The target is a bacterial transcriptional regulator of the Rrf2 family.

Target sequence: MATNCRFAFGVHVMSVLALNPEENYSSDTLGHTVNTNPVVIRRLLLDLKEAGLVETQRGPGGGAKLARAADEINLAQIYRAASGEVEPFGEHPHQPAQCCQVGREIKHVLERVSESARRAVEAEFEAVTLADVLSEIKNPVPL

The site is a mostly helical patch with adjoining loops, where several arginines surround a small hydrophobic surface. The binder is a helical miniprotein of 89 residues.

Starting binder: LSEDERYYILDKFVDMIKEALGIDADDEDKAQMENALEEIMNEFIESGGKMTAEEMVDKFAEHMDAGFDDEQRERLAEIFEEMKEELAA

A model of the two together, with the target as the first chain:
């Protein structure tokens, strides 16, 4: 699964949970609304649970629900839980040629720039709460 | 195997096992079963298709920390034979 799909699925799942915070949702129900395999949803829910964003209840009538209020959850928390420390851009699959200056230096230059870009993305996501997302779902912003 | 094919197989065979054993598996039970099945599937593929269904049942019981009676083991063996056929296709 691509990293950007897991973030989108994470926000989708969390939004459903936020809409009805007193209900427990099964992976089958969430898989249906996301339109993906429930195995994907179950693995995603484990990551969200480990991050403290979701709690689960065992047994019949169990499932997943929010662990915190929607206004206490931001998109950066979901992004980190769903994507981990995955770089937003790919890296050289093999070591660049070490006989030339560009080959020797390019990886650490790109690492620095990519880290800066990753931080900027996370900063934008930190500014948006799950409550903000839910509000926009209920009251869509005109194009 | 693609990730989508892996997920399809895992989801399908968890359901088959749940039905065969007559158990009411919640999402945590299913996740545990999926992890066990994925380990077994990887071992089967790495062996070049040489694992027997009985060996797969033994490994499944080990992963689940569970004992199965003779009838349950026979049903599981049938399911793992079907999984072997699907992985061979």
């Amino acid at each position: 699964m691509a990293t950007n799909c897991r973030f989108a699925f994470g926000v989708h799942v969390m939004s459903v949970l936020a809409l009805n915070p007193e209900e427990n949702y099964s992976s089958d129900t969430l898989g249906h609304t996301v339109n993906t395999n429930p195995v994907v949803i179950r693995r995603l829910l484990l990551d969200l649970k480990e991050a403290g964003l979701v709690e689960t209840q065992r047994g019949p009538g169990g499932g997943a629900k929010l662990a915190r209020a929607a206004d206490e959850i931001n998109l950066a928390q979901i992004y980190r839980a769903a994507s981990g420390e995955v770089e937003p851009f790919g890296e050289h699959p093999h070591q660049p040629a070490q006989c030339c200056q560009v080959g020797r230096e390019i990886k650490h230059v790109l690492e620095r720039v990519s880290e800066s870009a990753r931080r900027a993305v996370e900063a934008e996501f930190e500014a948006v709460t799950l409550a903000d997302v839910l509000s926009e779902i209920k009251n869509p912003v005109p194009l | 195997l693609s990730e989508d094919e892996r997920y399809y197989i895992l989801d399908k065979f968890v359901d088959m096992i749940k039905e065969a054993l007559g158990i009411d598996a919640d999402d945590e039970d299913k996740a545990q079963m999926e992890n066990a099945l994925e380990e077994i599937m990887n071992e089967f593929i790495e062996s070049g298709g040489k694992m027997t269904a009985e060996e797969m049942v033994d490994k499944f019981a080990e992963h689940m920390d569970a004992g199965f009676d003779d009838e349950q083991r026979e049903r599981l063996a049938e399911i793992f034979e079907e999984m072997k056929e699907e992985l061979a296709a």

All structures here are predicted, and every change in binding is a model's estimate, not a measurement.

At the start, the binder's first helix lays Tyr7, Leu10 and Asp11 against target Val39, while Glu3 reaches target Met1. Binder Asp26, in a loop, and Glu28 and Asp29, in the second helix, pair with target Arg58. Also in that helix, Asp27 hydrogen-bonds to target Ser27, Lys30 pairs with target Asp28, and Glu34 and Glu38 meet target Arg42 and Arg43, respectively. Each round mutates the parent, meaning the best binder so far, and is judged against it.

Round 1, p.Tyr7Phe + p.Leu10Ile, comes out behind in the prediction. Phe7 still rests on target Val39 and Val40, but loses the packing and backbone hydrogen bond that Tyr7 makes with target Asn37. Ile10 only grazes the Val39 that leucine covers. Either loosening of the first helix could be responsible.

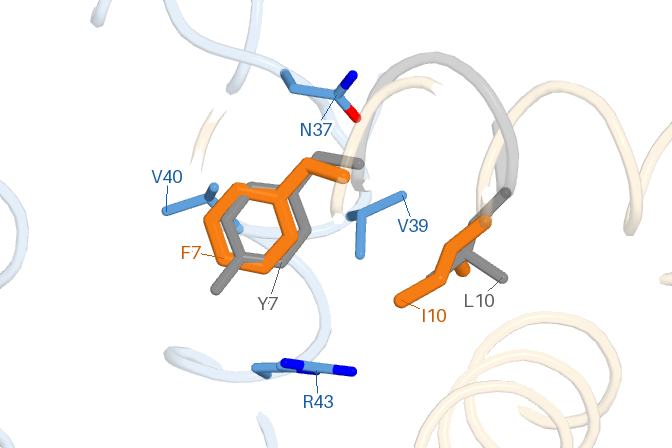
p.Tyr7Phe + p.Leu10Ile beside target Asn37, Val39, Val40 and Arg43, with old side chains gray, new ones orange and target residues blue. Each close-up shows one of several predicted models, with close polar atoms joined by dashes; some don't hold up in repeat predictions, and the text doesn't count them.

In round 2, p.Glu3Ile + p.Tyr7Leu + p.Ala31Trp + p.Glu34Ile is predicted to diminish binding sharply. The model cannot place this variant reliably. Isoleucine cannot keep Glu34's salt bridge to target Arg42, and tryptophan may crowd the space near target Arg42 and Leu46, but the individual effects are unresolved.

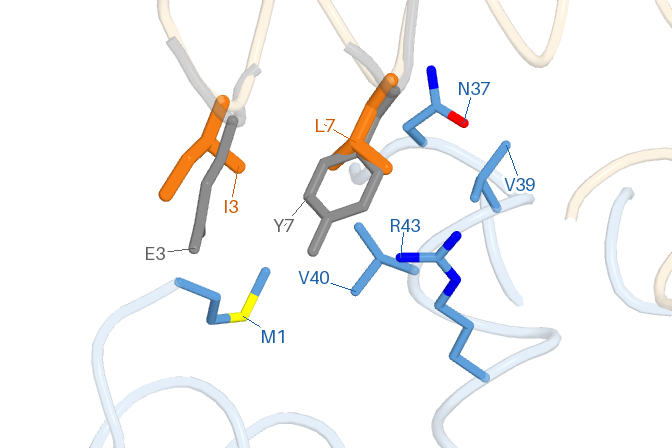
p.Tyr7Leu and p.Glu3Ile laid onto the parent's pose, near target Met1, Asn37, Val39 and Val40.

Round 3 brings p.Glu3Asn + p.Tyr7Pro + p.Asp11Leu + p.Glu34Asp, computed to be strongly unfavorable. No dependable complex emerges. Proline may distort the first helix where it meets target Asn37, and leucine removes the charge that pairs Asp11 with target Arg42.

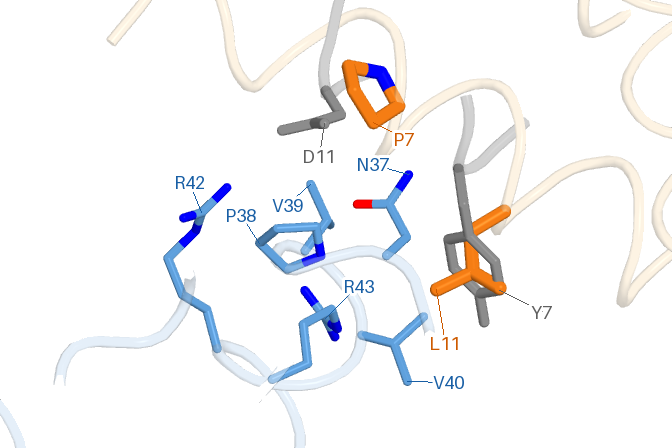
p.Tyr7Pro and p.Asp11Leu near target Asn37, Val39, Val40 and Arg42.

Round 4 tests p.Glu34Asp alone, and it is predicted to boost binding. The shorter acid keeps both the packing on target Val39 and the salt bridge to target Arg42. Elsewhere, binder Asp11 leaves Val39 and binder Asp27 loses its salt bridge to Arg42, so the contacts do not explain the gain. A less flexible side chain may simply cost less to hold in place. This variant becomes the parent.

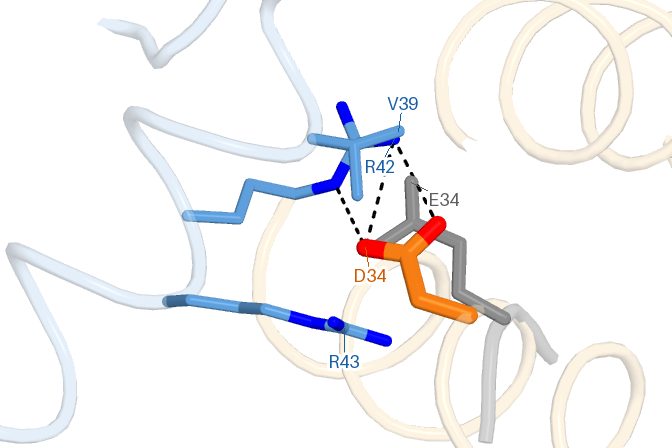
p.Glu34Asp beside target Val39, Arg42 and Arg43.

With p.Tyr7Leu + p.Glu28Ser + p.Lys30Asp + p.Asp34Glu, round 5 comes out far behind in the prediction. Ser28 gives up the salt bridge to target Arg58, and Asp30 puts an acid where lysine pairs with target Asp28. Leu7 keeps its packing, but the backbone bond to target Asn37 goes, as does binder Asp26's bond to target Gly59. The lost charge pairs are plausible causes, along with undoing round 4.

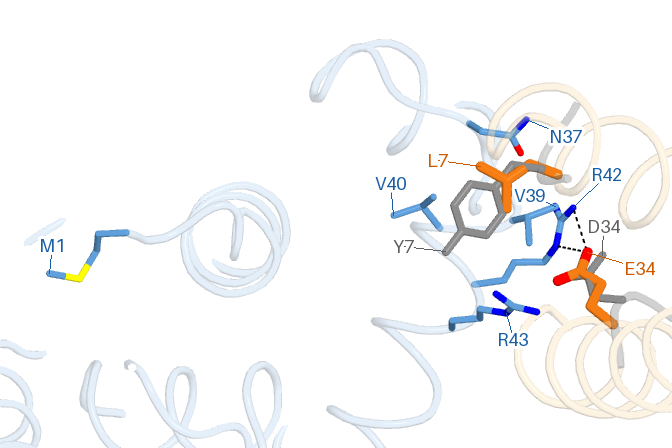
p.Tyr7Leu and p.Asp34Glu near target Asn37, Val39, Val40 and Arg42.

Round 6, p.Tyr7Leu + p.Asp24Glu + p.Ala25Pro + p.Glu86Gln, is computed to be favorable. Here Leu7 preserves the backbone bond to target Asn37 and the packing on Asn37, Val39 and Val40, so an aromatic ring is not required. Binder Glu3 gains a salt bridge to target Arg43. The other new residues make no lasting target contact, though Pro25 could stiffen the loop leading into the second helix. No mutation can be credited alone, and all four carry forward.

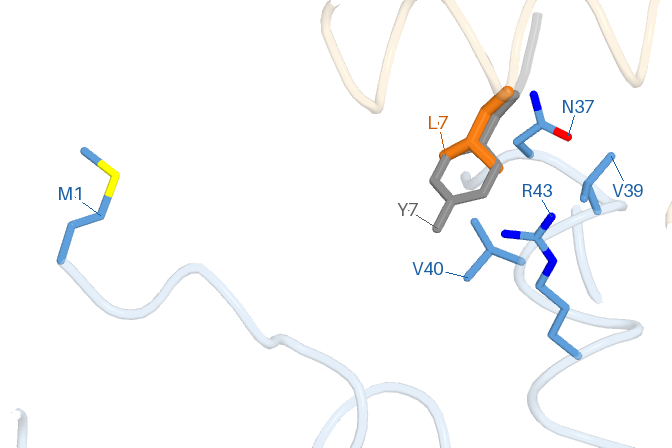
p.Tyr7Leu against target Asn37, Val39 and Val40.

For p.Ile45Phe in round 7, the prediction is essentially unchanged. Neither side chain at this second-helix position engages the target, so the ring has little to offer the interface. The parent keeps Ile45.

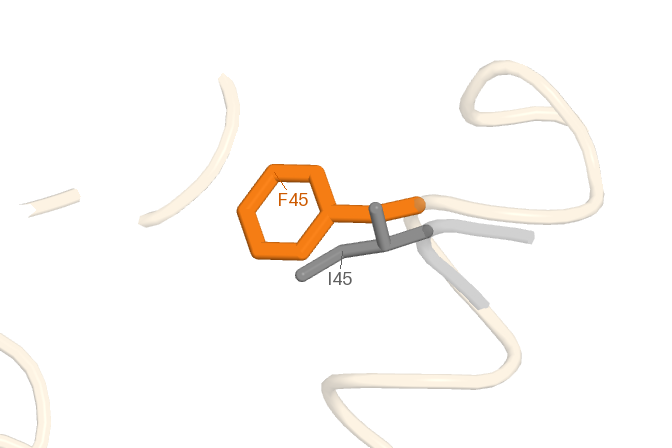
p.Ile45Phe, with no target residue close enough to draw.

Round 8, p.Asp27Asn, is predicted to diminish binding greatly. In the parent, Asp27 hydrogen-bonds to both the side chain and backbone of target Ser27 and lies against target Arg42. With the similarly sized amide, the pose becomes uncertain. This suggests that the carboxylate's charge or its ability to accept hydrogen bonds matters in this arrangement.

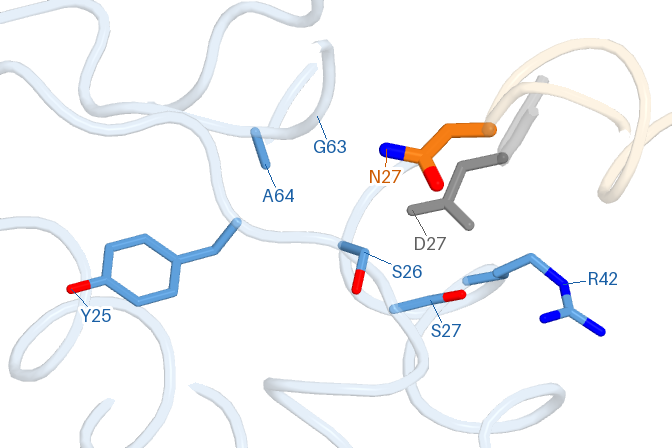
p.Asp27Asn laid onto the parent's pose, near target Ser26, Ser27 and Arg42.

In round 9, p.Leu10Ile + p.Asp27Tyr + p.Asp34Glu + p.Glu38Asp comes out far behind in the prediction. The variant has no trustworthy placement. A bulky ring replaces the carboxylate at target Ser27, the favorable Asp34 is reverted, and Asp38 may be too short to reach target Arg43. Any of these could contribute.

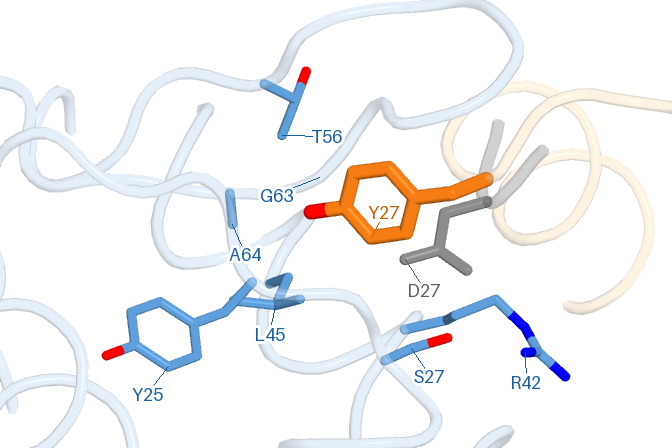
p.Asp27Tyr near target Ser27, Arg42, Leu45 and Thr56.

The single mutation of round 10, p.Asp27Pro, is computed to be highly unfavorable. Again the model finds no convincing pose. Proline can suit the start of a helix, but its side chain cannot hydrogen-bond to target Ser27 and probably supplies little in exchange.

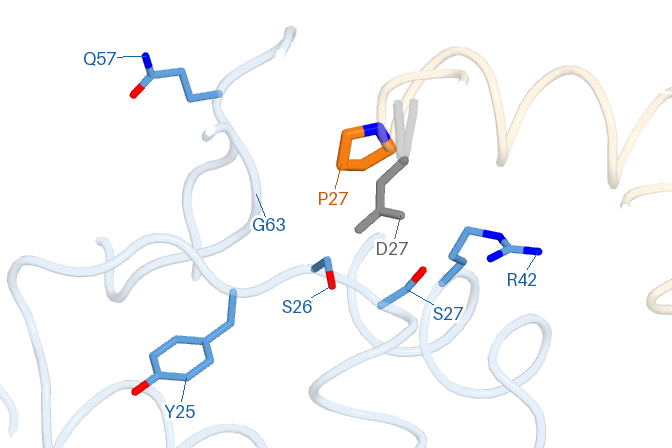
p.Asp27Pro laid onto the parent's pose, near target Ser26, Ser27 and Arg42.

Round 11 combines p.Asp27Leu + p.Lys30Ser and is predicted to diminish binding severely. Leu27 trades the bonds to target Ser27 for packing on target Arg42, Leu45, Leu46 and Thr56. Ser30 loses the salt bridge to target Asp28, and binder Glu3 parts from target Arg43. The new packing, even with a salt bridge from binder Glu28 to target Lys49, apparently fails to cover these losses.

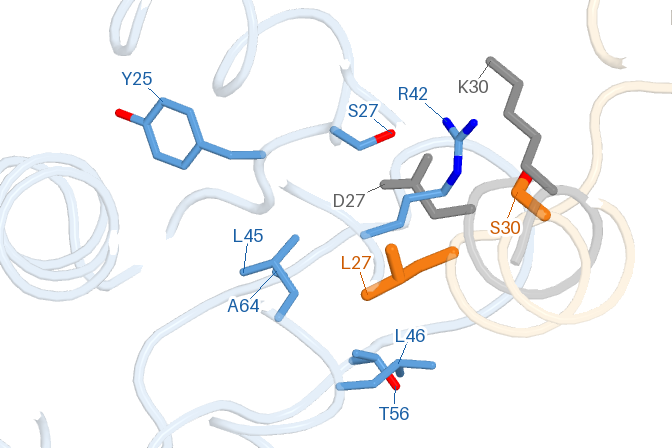
p.Asp27Leu + p.Lys30Ser near target Ser27, Arg42, Leu45, Leu46 and Thr56.

In round 12, p.Asp11Arg is computed to be very unfavorable. The parent's Asp11 sits against target Asn37, whereas the arginine variant cannot be docked with confidence. A long, positive side chain may crowd this spot or be repelled by target Arg42 nearby.

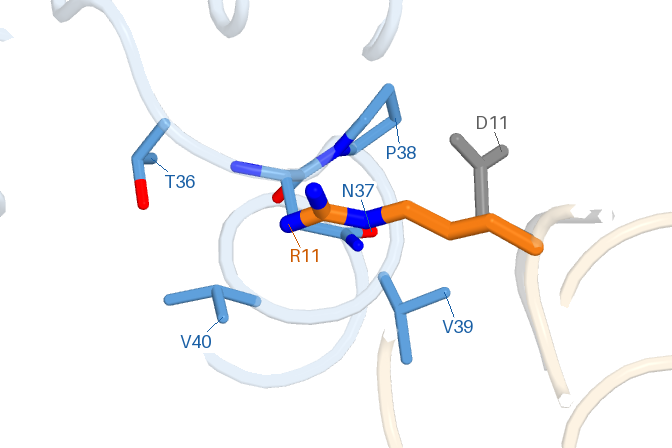
p.Asp11Arg laid onto the parent's pose, near target Asn37, Pro38 and Val39.

Round 13, p.Leu7Lys, comes out far behind in the prediction. Leu7 covers target Val39 and Val40, and with lysine the pose is no longer well defined. Placing a positive charge on those nonpolar side chains, close to target Arg43, is probably costly.

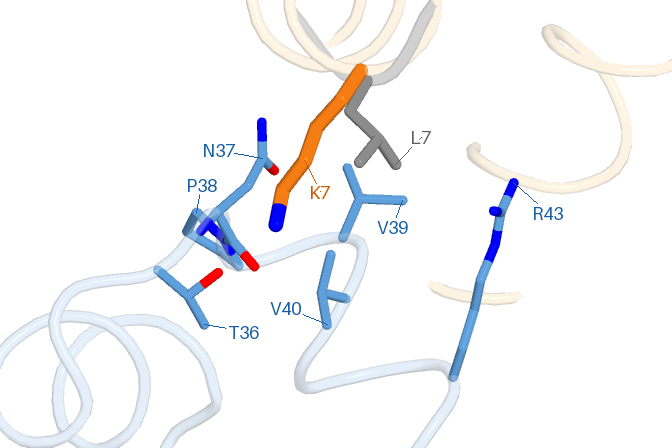
p.Leu7Lys laid onto the parent's pose, near target Asn37, Val39, Val40 and Arg43.

Round 14 pairs p.Leu10Ile + p.Ala31Val and is predicted to boost binding. Ile10 now packs on target Val39 as leucine does, unlike in round 1. Where Ala31 only brushes target Arg42, Val31 settles against both Arg42 and Leu46. Filling that gap with a modest hydrophobic group is the likelier source of the gain, although neither mutation is tested alone. Both enter the parent.

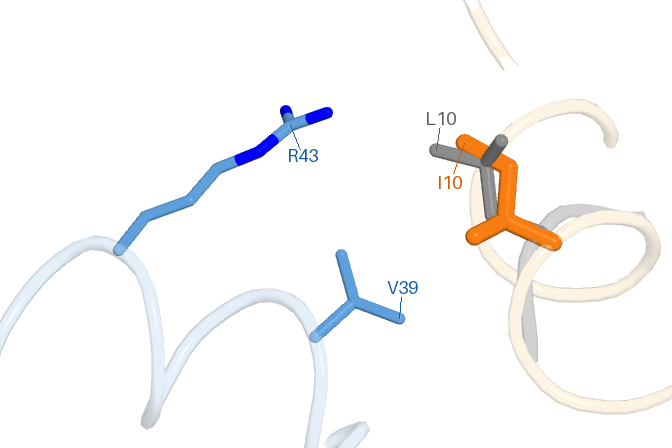
p.Leu10Ile beside target Val39 and Arg43.

Round 15, p.Asp26Ser + p.Lys30Ser, is computed to be markedly unfavorable. Ser26 retains a hydrogen bond to target Arg58, but the salt bridge and the bond to the backbone of target Gly59 disappear. Ser30 cannot pair with target Asp28, and binder Glu3 loses target Arg43. New contacts, including binder Glu28 with target Lys49, seem insufficient to compensate.

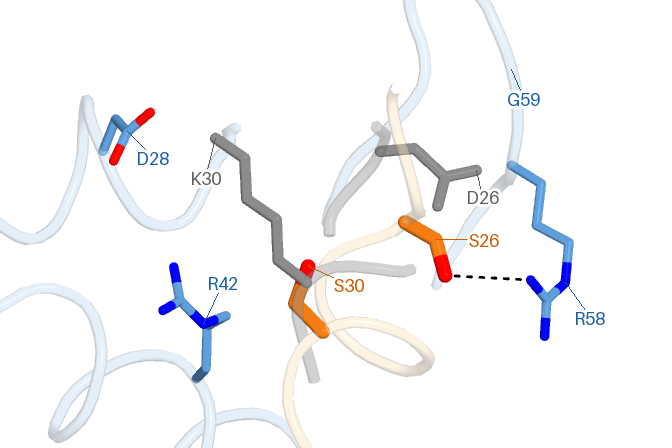
p.Asp26Ser + p.Lys30Ser near target Asp28, Arg42, Arg58 and Gly59.

In round 16, p.Leu7Tyr + p.Ile10Val + p.Asp11Met + p.Glu38Lys is predicted to diminish binding drastically. No reliable pose remains. The first-helix face on target Asn37, Pro38 and Val39 is reshaped, and lysine replaces the acid that pairs with target Arg43. Repulsion there is a reasonable suspect, though it is not isolated.

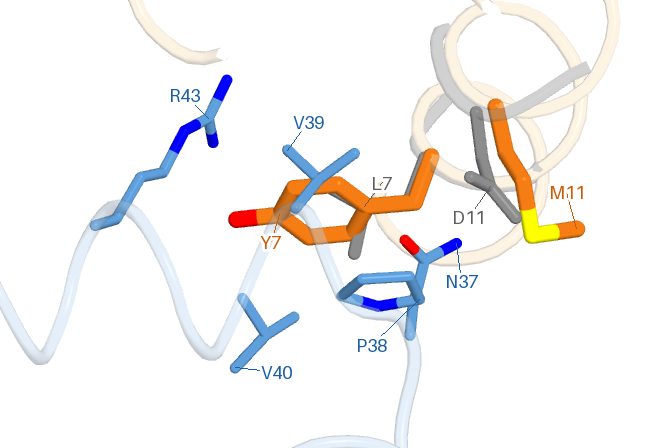
p.Leu7Tyr and p.Asp11Met laid onto the parent's pose, near target Asn37, Pro38, Val39 and Val40.

With p.Asp15Lys + p.Lys30Ser, round 17 comes out behind in the prediction. The binder shifts, and Lys15, at a position previously out of contact, takes over the salt bridge to target Asp28. Binder Asp11 gains target Arg42 but also approaches the like-charged Asp28, while Leu7 leaves target Val40 and Glu3 leaves target Arg43. The relocated lysine may explain why the loss is smaller than in the other Ser30 variants.

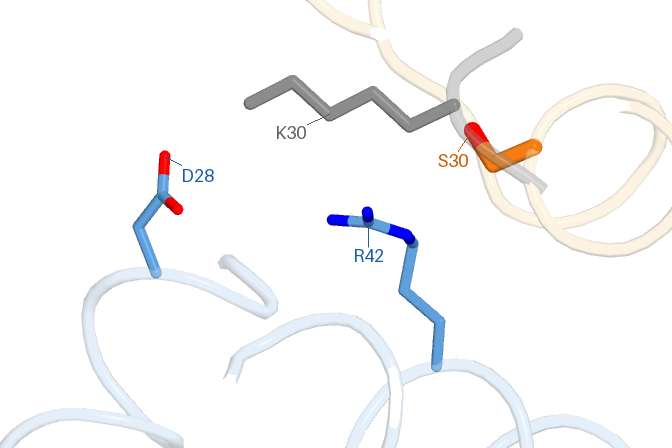
p.Lys30Ser near target Asp28 and Arg42.

Round 18, p.Asp27Leu + p.Asn35Asp, comes out about level in the prediction. Leu27 exchanges the bonds to target Ser27 for packing on target Arg42, Leu45 and Leu46, and Asp35 adds a salt bridge to target Arg43. The pose shifts, with the same changes at binder Glu3, Leu7 and Asp11 as in round 17. Asp27 is thus replaceable in some settings. The contrast with round 11 could reflect the retained Lys30, the new Asp35 or the parent's intervening mutations. The parent stays as it is.

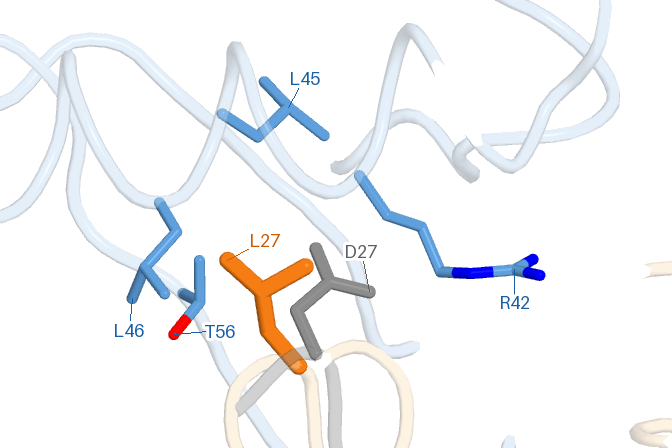
p.Asp27Leu near target Arg42, Leu45, Leu46 and Thr56, with the old binder laid onto the new pose.

Round 19, p.Leu7Gln + p.Asp11Gly + p.Asp29Glu + p.Lys30Arg, is computed to be deeply unfavorable. The model cannot settle on a pose. Glutamine puts a polar group on target Val39 and Val40, and glycine removes the side chain touching target Asn37 and Pro38 and may weaken the helix. The other two mutations preserve charge, but their effects cannot be separated out.

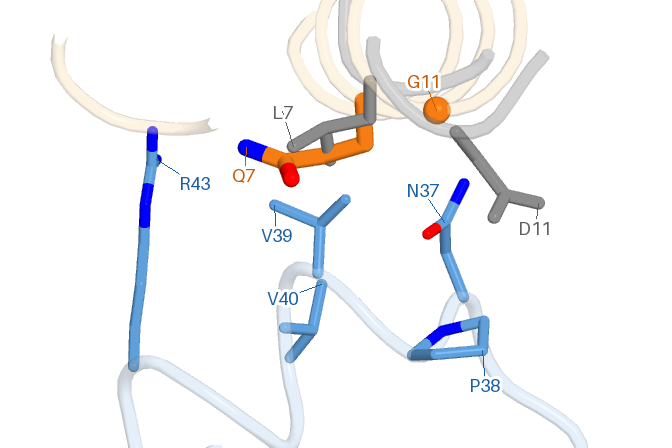
p.Leu7Gln and p.Asp11Gly near target Asn37, Pro38, Val39 and Val40.

The best design is that of round 14, carrying p.Tyr7Leu + p.Leu10Ile + p.Asp24Glu + p.Ala25Pro + p.Ala31Val + p.Glu34Asp + p.Glu86Gln. It comes out far ahead of the start in the prediction, with a confidently modelled interface.

Final binder: LSEDERLYIIDKFVDMIKEALGIEPDDEDKVQMDNALEEIMNEFIESGGKMTAEEMVDKFAEHMDAGFDDEQRERLAEIFEEMKEQLAA

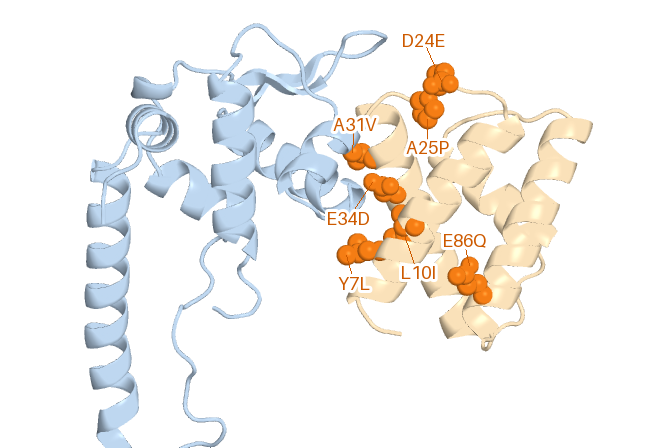
The final complex, with the target pale blue, the binder pale orange and side chains that differ from the start as orange spheres.

For this target, the predictions favor a compact hydrophobic contact surrounded by acids. Binder Leu7 and Ile10 cover target Val39, with Leu7 also reaching Val40 and bonding to Asn37 through its backbone. Val31 fills the space at target Arg42 and Leu46. Among the binder's acids, Asp26, Glu28 and Asp29 gather around target Arg58, Glu3 and Glu38 meet target Arg43, and Asp34, preferred over glutamate, meets target Arg42.

The predictions also favor Asp27 for its hydrogen bonds to target Ser27. Asparagine and proline fare badly there, and leucine draws level only in a shifted pose alongside Asp35. Binder Lys30 appears worth keeping for target Asp28 despite lying near Arg42, since every variant replacing it falls behind, though none changes it alone. The clearest things to avoid are lysine at binder position 7 and arginine at position 11. On evidence from combined mutations only, the predictions also discourage removing or reversing the acids that face the target's arginines.